Designing a minibinder against the bacterial glycine cleavage system H protein

The site considered here poses a mixed chemical problem. Oily side chains on strands of the target lie close to several glutamates, and a nearby loop offers exposed backbone groups. A binder has to cover the oily patches, answer the negative charge and hydrogen-bond to the loop, all from one small surface. The target is the bacterial glycine cleavage system H protein, which carries reaction intermediates on a lipoyl group attached to a lysine.

Target sequence: MTTKFTPDHEYIRVEGATGIVGITQFAQEALGDIVFVELPSVGKVFKKGDEAAVVESVKAASEIYAPVSGTVTEVNDTLTGEPGLVNQDPAAAGWMFKIAIADASELDGLLDDAGYAELTK

The binder is a 65-residue minibinder that meets the target with its first helix and first strand.

Starting binder sequence: LPHTKRQAIRASFEILEERFGPVDIKSVIVEKDGERIEVDIRAYDGVLYEFTYERGRFVEVRVYN

Predicted structure:
């Protein structure tokens, strides 16, 4: 089980051929209290770097970009009525969508824990 | 002018604060149907603020307790 990060503060937790995507603890702190989440449709096909989702606080909005190419297999519909879960538990209950990874080699260009810790220092 | 969902959300935040003061927002639901956009802002105190926009213009806000 491996977690990778983007410079835009998305994480992808890899479980087999599936990636679980959300935003990091750092990102949710920077955004403040999230009040709106727009999630992709199940079945949507993304290329790495495509806008996949949006989170909004009263303070700011952030686009969530697909960390790897693939197809959306599941979305966290709970976030529609409880967007604050992204603040409370971003790595677990606050997950946003799952993607079937089309090209696993795209993970090699992402940051590991050490690289992400250095980015957010 | 709020012609998109995101523009309508931002316009609704501004009108909300202007008319009702600071509100502790819990969640926002937005729906667009043609030129009509509805933004529902639910506060932590249970109040619902329903904003309506038509053709990029604010029409009304309704308040439900």
């Amino acid at each position: 089980m491996t977690t990778k990060f983007t410079p835009d503060h998305e994480y992808i937790r890899v479980e087999g051929a599936t990636g679980i995507v959300g935003i990091t603890q750092f990102a949710q702190e920077a955004l403040g209290d999230i009040v709106f989440v727009e999630l992709p449709s199940v079945g949507k096909v993304f290329k790495k770097g495509d806008e996949a989702a949006v989170v909004e606080s009263v303070k700011a909005a952030s686009e969530i970009y697909a960390p790897v190419s693939g197809t959306v297999t599941e979305v966290n519909d709970t976030l529609t009525g409880e967007p604050g879960l992204v603040n409370q538990d971003p790595a677990a209950a606050g997950w946003m969508f799952k993607i079937a990874i089309a090209d696993a080699s795209e993970l090699d260009g992402l940051l590991d824990d050490a690289g992400y810790a250095e980015l957010t220092k | 002018l709020p012609h998109t969902k995101r523009q309508a959300i931002r316009a609704s935040f501004e009108i909300l604060e202007e008319r009702f003061g600071p509100v502790d927002i819990k969640s926002v639901i937005v729906e667009k149907d043609g030129e009509r956009i509805e933004v529902d802002i639910r506060a932590y105190d249970g109040v619902l603020y329903e904003f309506t926009y038509e053709r990029g213009r604010f029409v009304e806000v309704r308040v439900y307790n």

The structures and the verdicts on binding are all computed; no experiment stands behind them. In the starting model, binder Lys5, Arg6, Ile9, Arg10 and Phe13 lined the helix face. Lys5 formed a salt bridge with target Glu38, and Arg6 and Arg10 paired with target Glu56. Ile25, Ser27, Val28, Ile29 and Val30 carried the contacts from the strand side. Each variant below was compared with the parent, the best design so far, and its replacements were carried forward only if it ranked higher.

The first variant combined two helix replacements, lysine 5 to phenylalanine and phenylalanine 13 to lysine. It was strongly disfavored by the calculation. In the parent, Lys5 paired with target Glu38 while Phe13 packed against target Val35 and Val58. The variant's pose was too uncertain to show new contacts. A likely reason is that the swap set an oily ring near an acid and a charge on an oily patch.

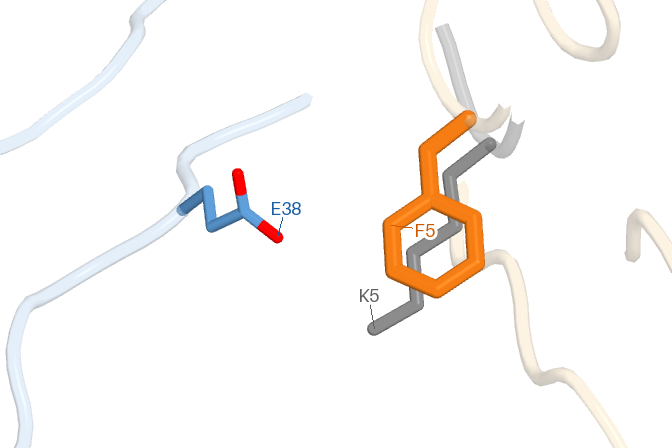
Lysine 5 to phenylalanine, laid onto the earlier design's pose, with the old side chain in gray, the new one in orange and target Glu38 in blue. Here and below, any dashes link polar atoms that lie close in one sampled model; the text follows the consensus of the predictions, so the two can differ.

The second variant carried serine 27 to glycine and valine 30 to threonine, both on the first strand. It was a much poorer predicted binder. Ser27 had rested on target Pro83 and Val30 on target Phe36; no trustworthy pose showed what replaced them. Threonine is more polar than valine, which may suit the ring of Phe36 less well.

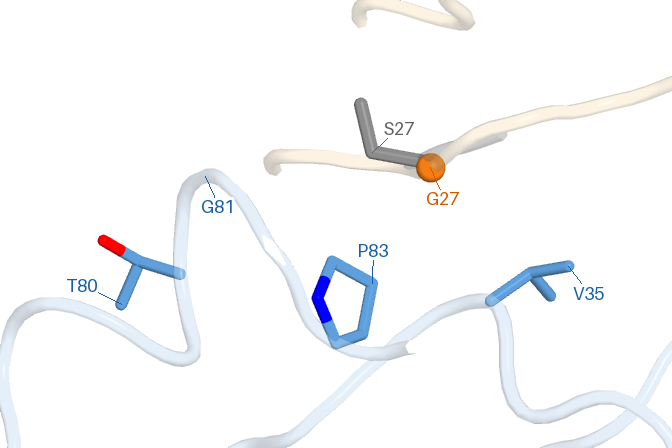
Serine 27 to glycine, shown with target Val35, Thr80, Gly81 and Pro83.

Four replacements came together next: lysine 5 to leucine, phenylalanine 13 to glutamine, lysine 26 to aspartate and valine 30 to leucine. The set was computed to be strongly unfavorable. The parent's Lys5 salt bridge to target Glu38 was at stake, as were the packing of Phe13 on Val35 and Val58 and of Val30 on Phe36. Lys26 had made only marginal contact. The new interface could not be read with confidence, but leucine 5 has no charge to offer Glu38, which probably hurt.

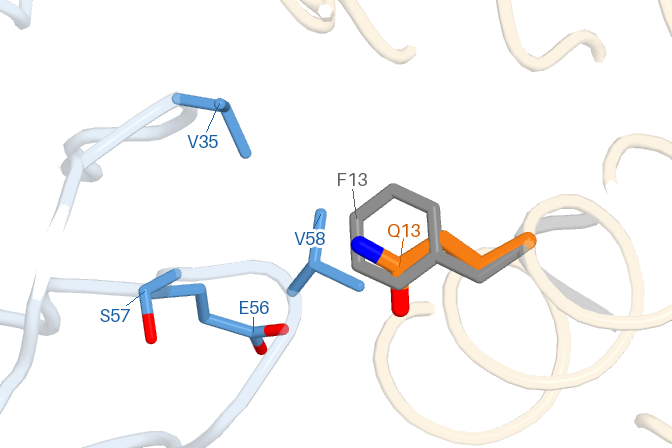
Phenylalanine 13 to glutamine, laid onto the earlier design's pose, near target Val35, Glu56, Ser57 and Val58.

Another variant joined phenylalanine 13 to arginine, phenylalanine 20 to tyrosine, serine 27 to arginine and tyrosine 49 to phenylalanine. The calculation strongly disfavored it. Phe20 and Tyr49 had no steady contact with the target, whereas Phe13 covered target Val35 and Val58 and Ser27 touched target Pro83. The model left the new contacts unresolved. Charge placed on the oily Val35 and Val58 patch is a plausible cause.

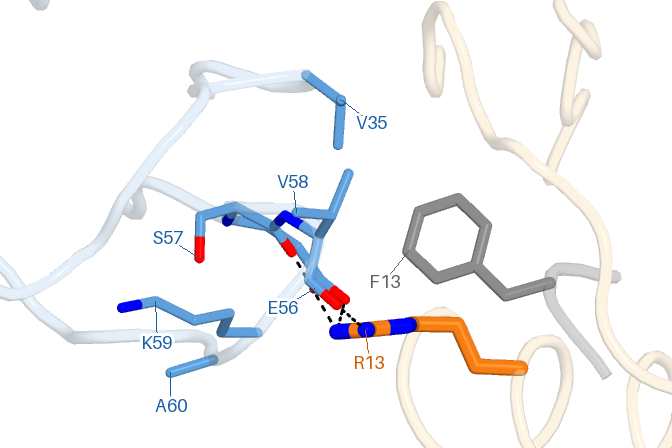
Phenylalanine 13 to arginine, with target Val35, Glu56, Ser57, Val58, Lys59 and Ala60.

Arginine 6 to lysine, arginine 10 to lysine, isoleucine 25 to leucine and lysine 26 to serine were then tried as a group, giving a much poorer predicted binder. Arg6 had packed on target Val54 and paired with Glu56 and Glu63. Arg10 had paired with Glu56 while its side chain hydrogen-bonded to the backbone of target Ser57, Val58 and Ala60. Ile25, in the loop before the strand, had packed on target Val35. No reliable pose emerged. Lysine keeps the positive charge but has fewer hydrogen-bonding groups than arginine, which may matter most at position 10.

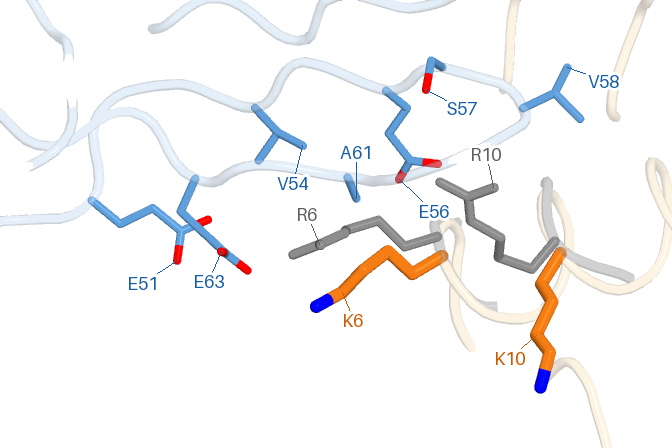
Arginine 6 to lysine and arginine 10 to lysine, laid onto the earlier design's pose, with target Glu51, Val54, Glu56, Ser57, Val58, Ala61 and Glu63.

The following variant had lysine 5 to arginine, arginine 10 to leucine, isoleucine 25 to valine and lysine 26 to arginine. It was computed to be strongly unfavorable. Arginine 5 preserved the charge facing target Glu38, and valine 25 stayed oily beside target Val35. Leucine 10, however, can neither pair with target Glu56 nor hydrogen-bond to the loop backbone, and that is the likeliest weakness. The pose itself was not dependable enough to confirm it.

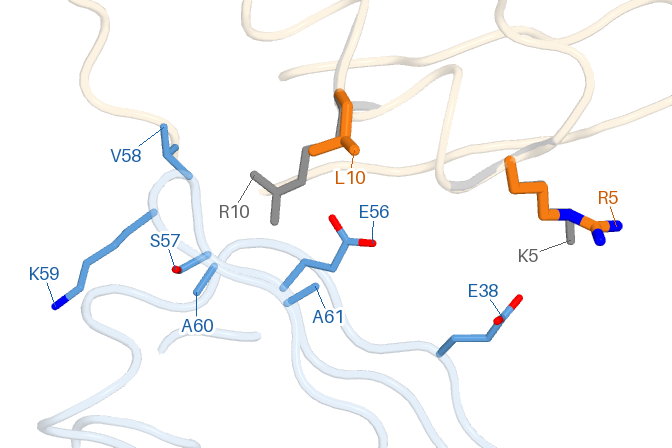
Lysine 5 to arginine and arginine 10 to leucine, laid onto the earlier design's pose, with target Glu38, Glu56, Ser57, Val58, Lys59, Ala60 and Ala61.

Serine 27 to alanine was paired with aspartate 33 to glutamate, farther along the same strand. This variant was favored by the calculation and became the parent. Ser27 had packed on target Pro83; Ala27 packed on both Pro83 and Gly81. Residue 33 had no steady target contact before or after. Trading a hydroxyl for a small oily methyl may suit this spot, though the two replacements were not tested apart.

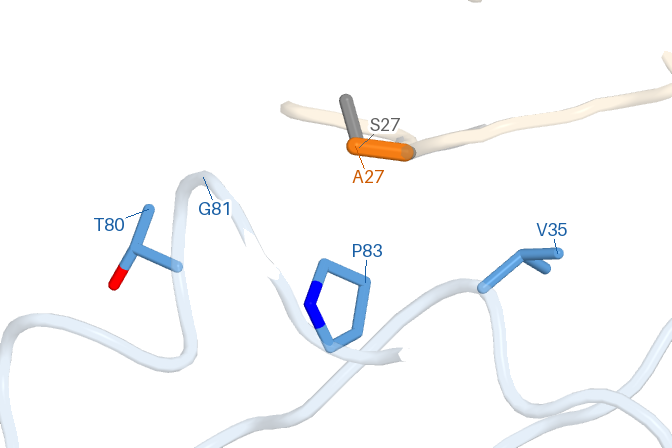
Serine 27 to alanine, beside target Val35, Thr80, Gly81 and Pro83.

With Ala27 and Glu33 in place, isoleucine 9 to tyrosine was combined with isoleucine 29 to histidine. The result was a much poorer predicted binder. Ile9, on the helix, had packed on target Phe36, and Ile29, on the strand, on target Thr80. The new side chains had no settled placement. Both are more polar than isoleucine, a possible drawback, but their effects cannot be separated.

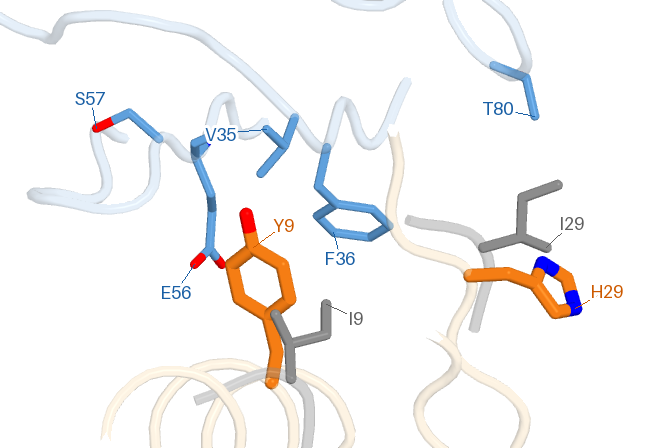
Isoleucine 9 to tyrosine and isoleucine 29 to histidine, with target Val35, Phe36, Glu56, Ser57 and Thr80.

The next set was lysine 26 to glutamate, alanine 27 to aspartate, isoleucine 29 to lysine and alanine 43 to threonine. It was strongly disfavored by the calculation. Ala27 had packed on target Gly81 and Pro83 and Ile29 on Thr80; Lys26 made only slight contact and Ala43 none that was steady. The contacts of the variant were not resolved. A charged aspartate probably fits poorly where a small oily side chain had sat against Pro83.

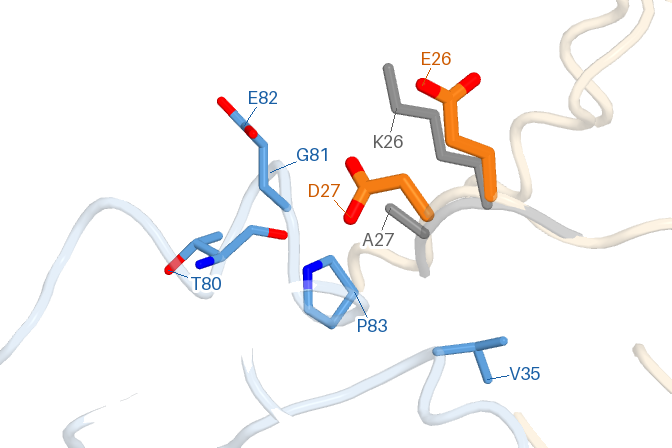
Lysine 26 to glutamate and alanine 27 to aspartate, laid onto the earlier design's pose, with target Val35, Thr80, Gly81, Glu82 and Pro83.

Arginine 6 to leucine, phenylalanine 13 to asparagine, valine 28 to threonine and isoleucine 29 to threonine formed another variant, computed to be strongly unfavorable. In the parent, Arg6 packed on target Val54 and paired with Glu63, and Phe13 covered Val35 and Val58. Val28 packed on Val35 and Phe36 while its backbone hydrogen-bonded to the backbone of Val35. Ile29 sat on Thr80. Without a trustworthy pose the loss cannot be assigned, though polar asparagine is a doubtful partner for two valines.

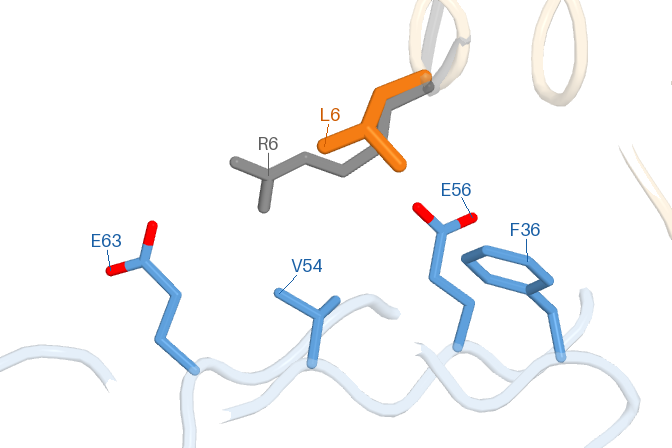
Arginine 6 to leucine, laid onto the earlier design's pose, near target Phe36, Val54, Glu56 and Glu63.

Then came phenylalanine 13 to methionine, aspartate 24 to glutamate, alanine 27 to arginine and glutamate 31 to tyrosine. Together they made a much poorer predicted binder. Asp24 and Glu31 had no steady target contact. Methionine 13 remained oily, so polarity cannot be the objection there. Arginine 27 is a likelier culprit, being large and charged where Ala27 had packed on target Gly81 and Pro83, but the uncertain pose leaves this open.

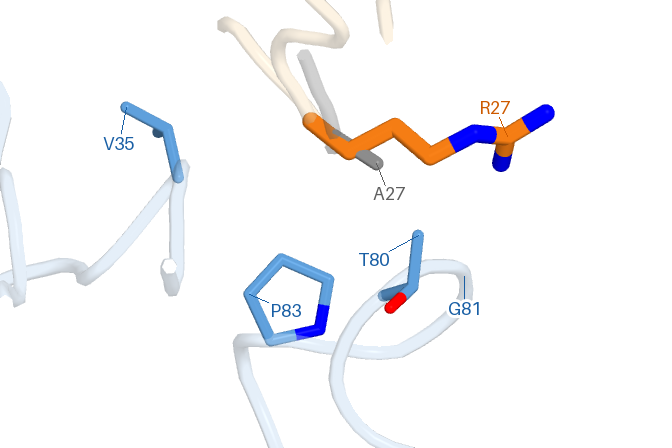
Alanine 27 to arginine, with target Val35, Thr80, Gly81 and Pro83.

Arginine 10 to glycine was joined with valine 30 to alanine. The variant was disfavored by the calculation, by a plain rather than a large margin. This time the contacts could be read. Arg10 had paired with target Glu56 and hydrogen-bonded through its side chain to the backbone of Ser57 and Val58; Gly10 held nothing steadily. Val30 had packed on target Phe36, and Ala30 made only a glancing contact. Having lost side-chain bulk at both positions, the binder presumably had less to hold on with.

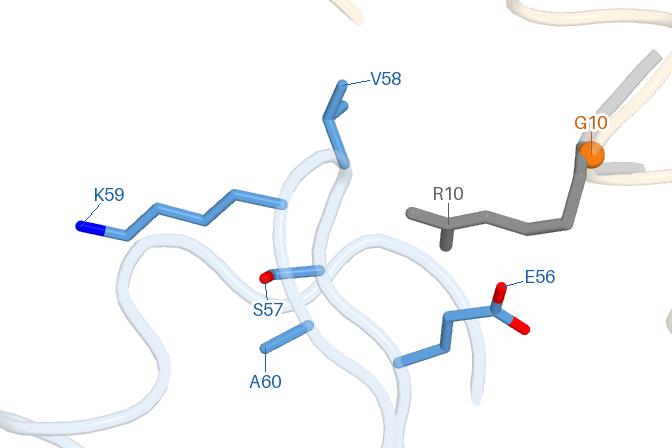
Arginine 10 to glycine, with target Glu56, Ser57, Val58, Lys59 and Ala60.

Arginine 6 to histidine came with valine 30 to proline, one on the helix and one on the strand. The pair made a better predicted binder and became the parent. Arg6 had packed on target Val54 and paired with Glu63; His6 gave those up and hydrogen-bonded to target Glu56. Pro30 still packed on target Phe36, as Val30 had. Proline is oily enough to keep that contact, but the contacts do not show which replacement brought the gain.

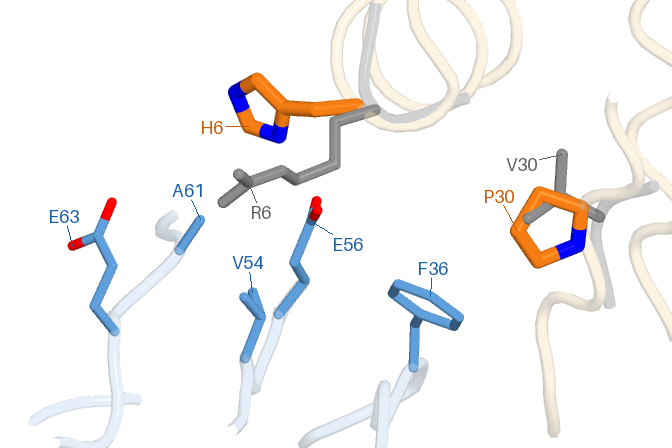
Arginine 6 to histidine and valine 30 to proline, with target Phe36, Val54, Glu56, Ala61 and Glu63.

From this parent, histidine 6 to serine was tried with phenylalanine 13 to tyrosine. The variant was computed to be strongly unfavorable. His6 had hydrogen-bonded to target Glu56, and Phe13 had packed on Val35 and Val58. Neither new side chain could be placed confidently. Tyrosine keeps the ring but adds a polar hydroxyl, perhaps unwelcome between oily valines.

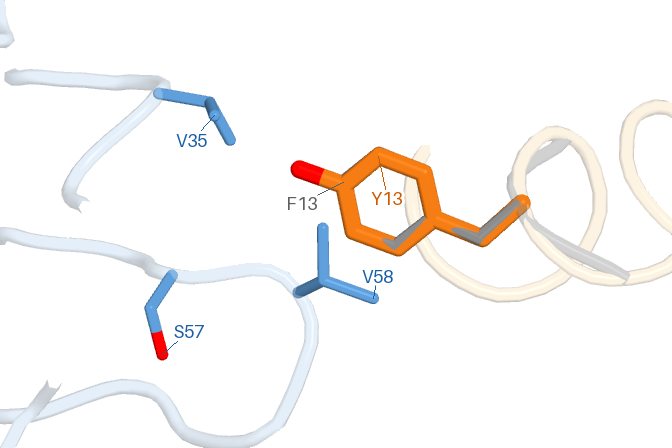
Phenylalanine 13 to tyrosine, laid onto the earlier design's pose, with target Val35, Ser57 and Val58.

Arginine 10 to lysine returned, now beside phenylalanine 13 to valine. It was a much poorer predicted binder. Lys10 had no steady target contact, losing the salt bridge to Glu56 and the hydrogen bonds to the backbone of Ser57 and Val58. Val13 still packed on target Val58 but no longer on Val35, and His6 now packed on Glu56. Valine's smaller size may explain the lost cover at 13.

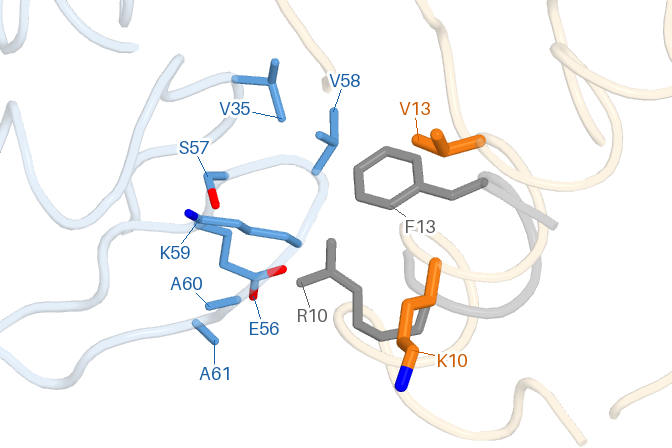
Arginine 10 to lysine and phenylalanine 13 to valine, with target Val35, Glu56, Ser57, Val58, Lys59, Ala60 and Ala61.

Arginine 10 to phenylalanine and alanine 27 to leucine followed, and the calculation strongly disfavored them. Arg10 had supplied the salt bridge to target Glu56 and the hydrogen bonds to the loop; Ala27 had packed on target Pro83. The variant gave no dependable contacts. Phenylalanine has no charge to set against Glu56, which probably counted against it.

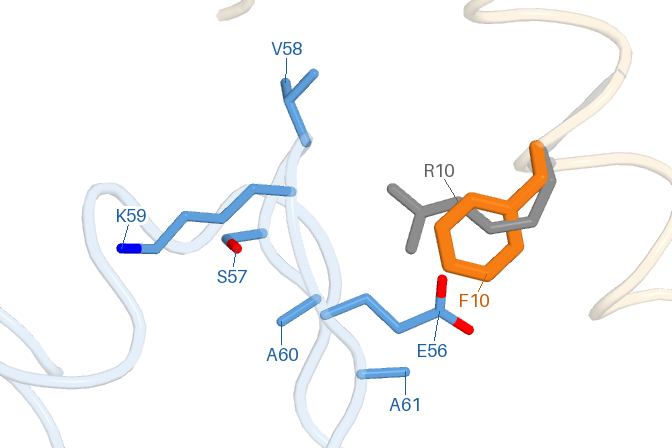
Arginine 10 to phenylalanine, laid onto the earlier design's pose, with target Glu56, Ser57, Val58, Lys59, Ala60 and Ala61.

One variant restored two earlier residues, histidine 6 to arginine and alanine 27 to serine, and added serine 12 to alanine and isoleucine 29 to lysine. It was a much poorer predicted binder. Yet Arg6 packed on target Val54 and paired with Glu56 and Glu63, Arg10 gained a hydrogen bond to the backbone of Ala60, and Ser27 still packed on Pro83. Residue 12 had no steady contact either way, and Lys29 lost only a faint touch on Thr80. The contacts do not explain so large a drop.

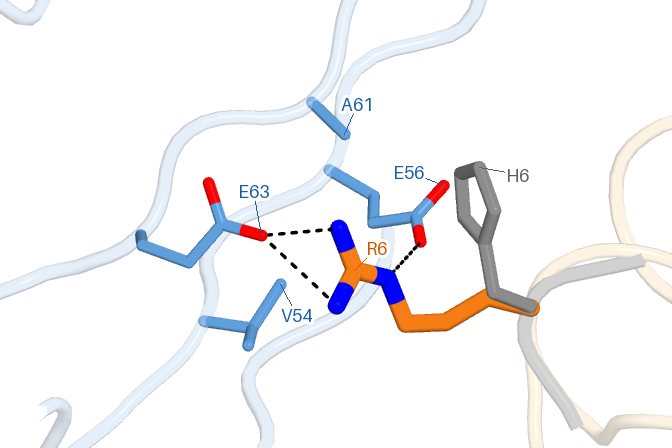
Histidine 6 to arginine, with target Val54, Glu56, Ala61 and Glu63.

Phenylalanine 13 to leucine, valine 28 to leucine, isoleucine 29 to serine and glutamate 31 to aspartate were combined next. The variant was favored by the calculation and became the parent. Leu13 kept target Val58 but lost Val35. Leu28 kept its packing on Val35 and its backbone hydrogen bond there, and added packing on Phe36. Ser29 lost a faint touch on Thr80, residue 31 stayed without steady contact, and Ile9 now also packed on Glu56. Leucine's larger oily side chain at 28 may account for the added cover, but the gain belongs to the set.

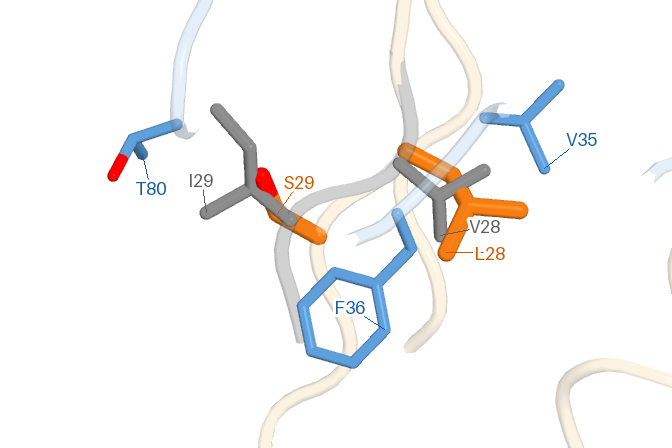
Valine 28 to leucine and isoleucine 29 to serine, with target Val35, Phe36 and Thr80.

Lysine 26 to valine was then tried with leucine 28 to valine, a return to the starting residue at 28. The pair was computed to be strongly unfavorable. Lys26 had only brushed target Gly81 and Pro83, while Leu28 had packed on Val35 and Phe36. The pose was again unreliable. The shorter valine 28 may cover Phe36 less well, though the change at 26 could equally be responsible.

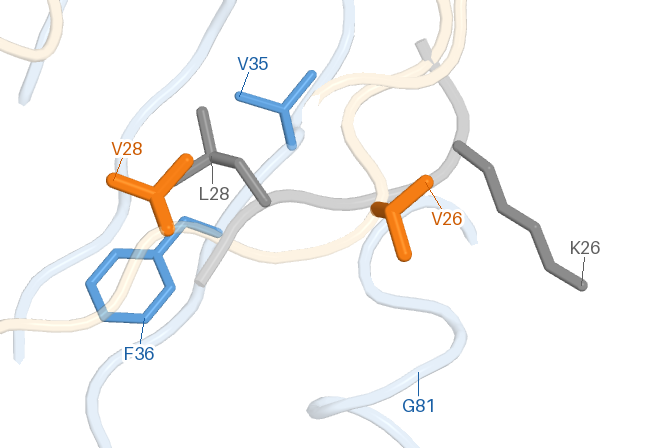
Lysine 26 to valine and leucine 28 to valine, laid onto the earlier design's pose, with target Val35, Phe36 and Gly81.

The best design was therefore the parent of that last variant. It differed from the start by His6, Leu13, Ala27, Leu28, Ser29, Pro30, Asp31 and Glu33, was a far better predicted binder than the start, and had a confidently modelled interface.

Final binder sequence: LPHTKHQAIRASLEILEERFGPVDIKALSPDKEGERIEVDIRAYDGVLYEFTYERGRFVEVRVYN

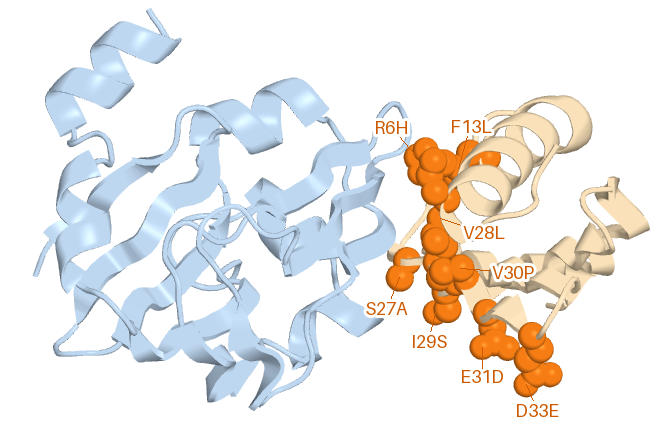
The whole final complex, with the target in pale blue, the binder in pale orange and the side chains that differ from the start as orange spheres.

Every variant combined at least two replacements, so these lessons describe what the predictions favor, not proven causes. On the helix, they favor arginine at 10, whose side chain answers target Glu56 and hydrogen-bonds to the backbone of Ser57 and Val58; lysine, leucine, glycine and phenylalanine all appeared in poorer variants. Lysine at 5 is favored opposite target Glu38, since even arginine there came in a losing set. At 6, histidine reaching Glu56 did best, and restoring arginine did not help despite its extra salt bridges. Position 13 wants an oily side chain against target Val58. Leucine served best, while charged and polar residues fared badly, as did methionine, valine and tyrosine, so oiliness alone is not enough.

On the strand side, the predictions favor leucine at 28 over target Val35 and Phe36, a small alanine at 27 beside target Pro83, and proline at 30 against Phe36. Isoleucine at 9 and 25 is best kept, on the thin evidence that its few substitutes all lost. Lysine 26 touches little, yet every variant that changed it was poorer. Serine at 29 was merely tolerated within a better set. Above all, this target asks for oily side chains over Val35, Phe36 and Val58 and positive or hydrogen-bonding ones by the glutamates. What to avoid is charge on the oily patch, bulk or charge beside Pro83, and the loss of arginine 10.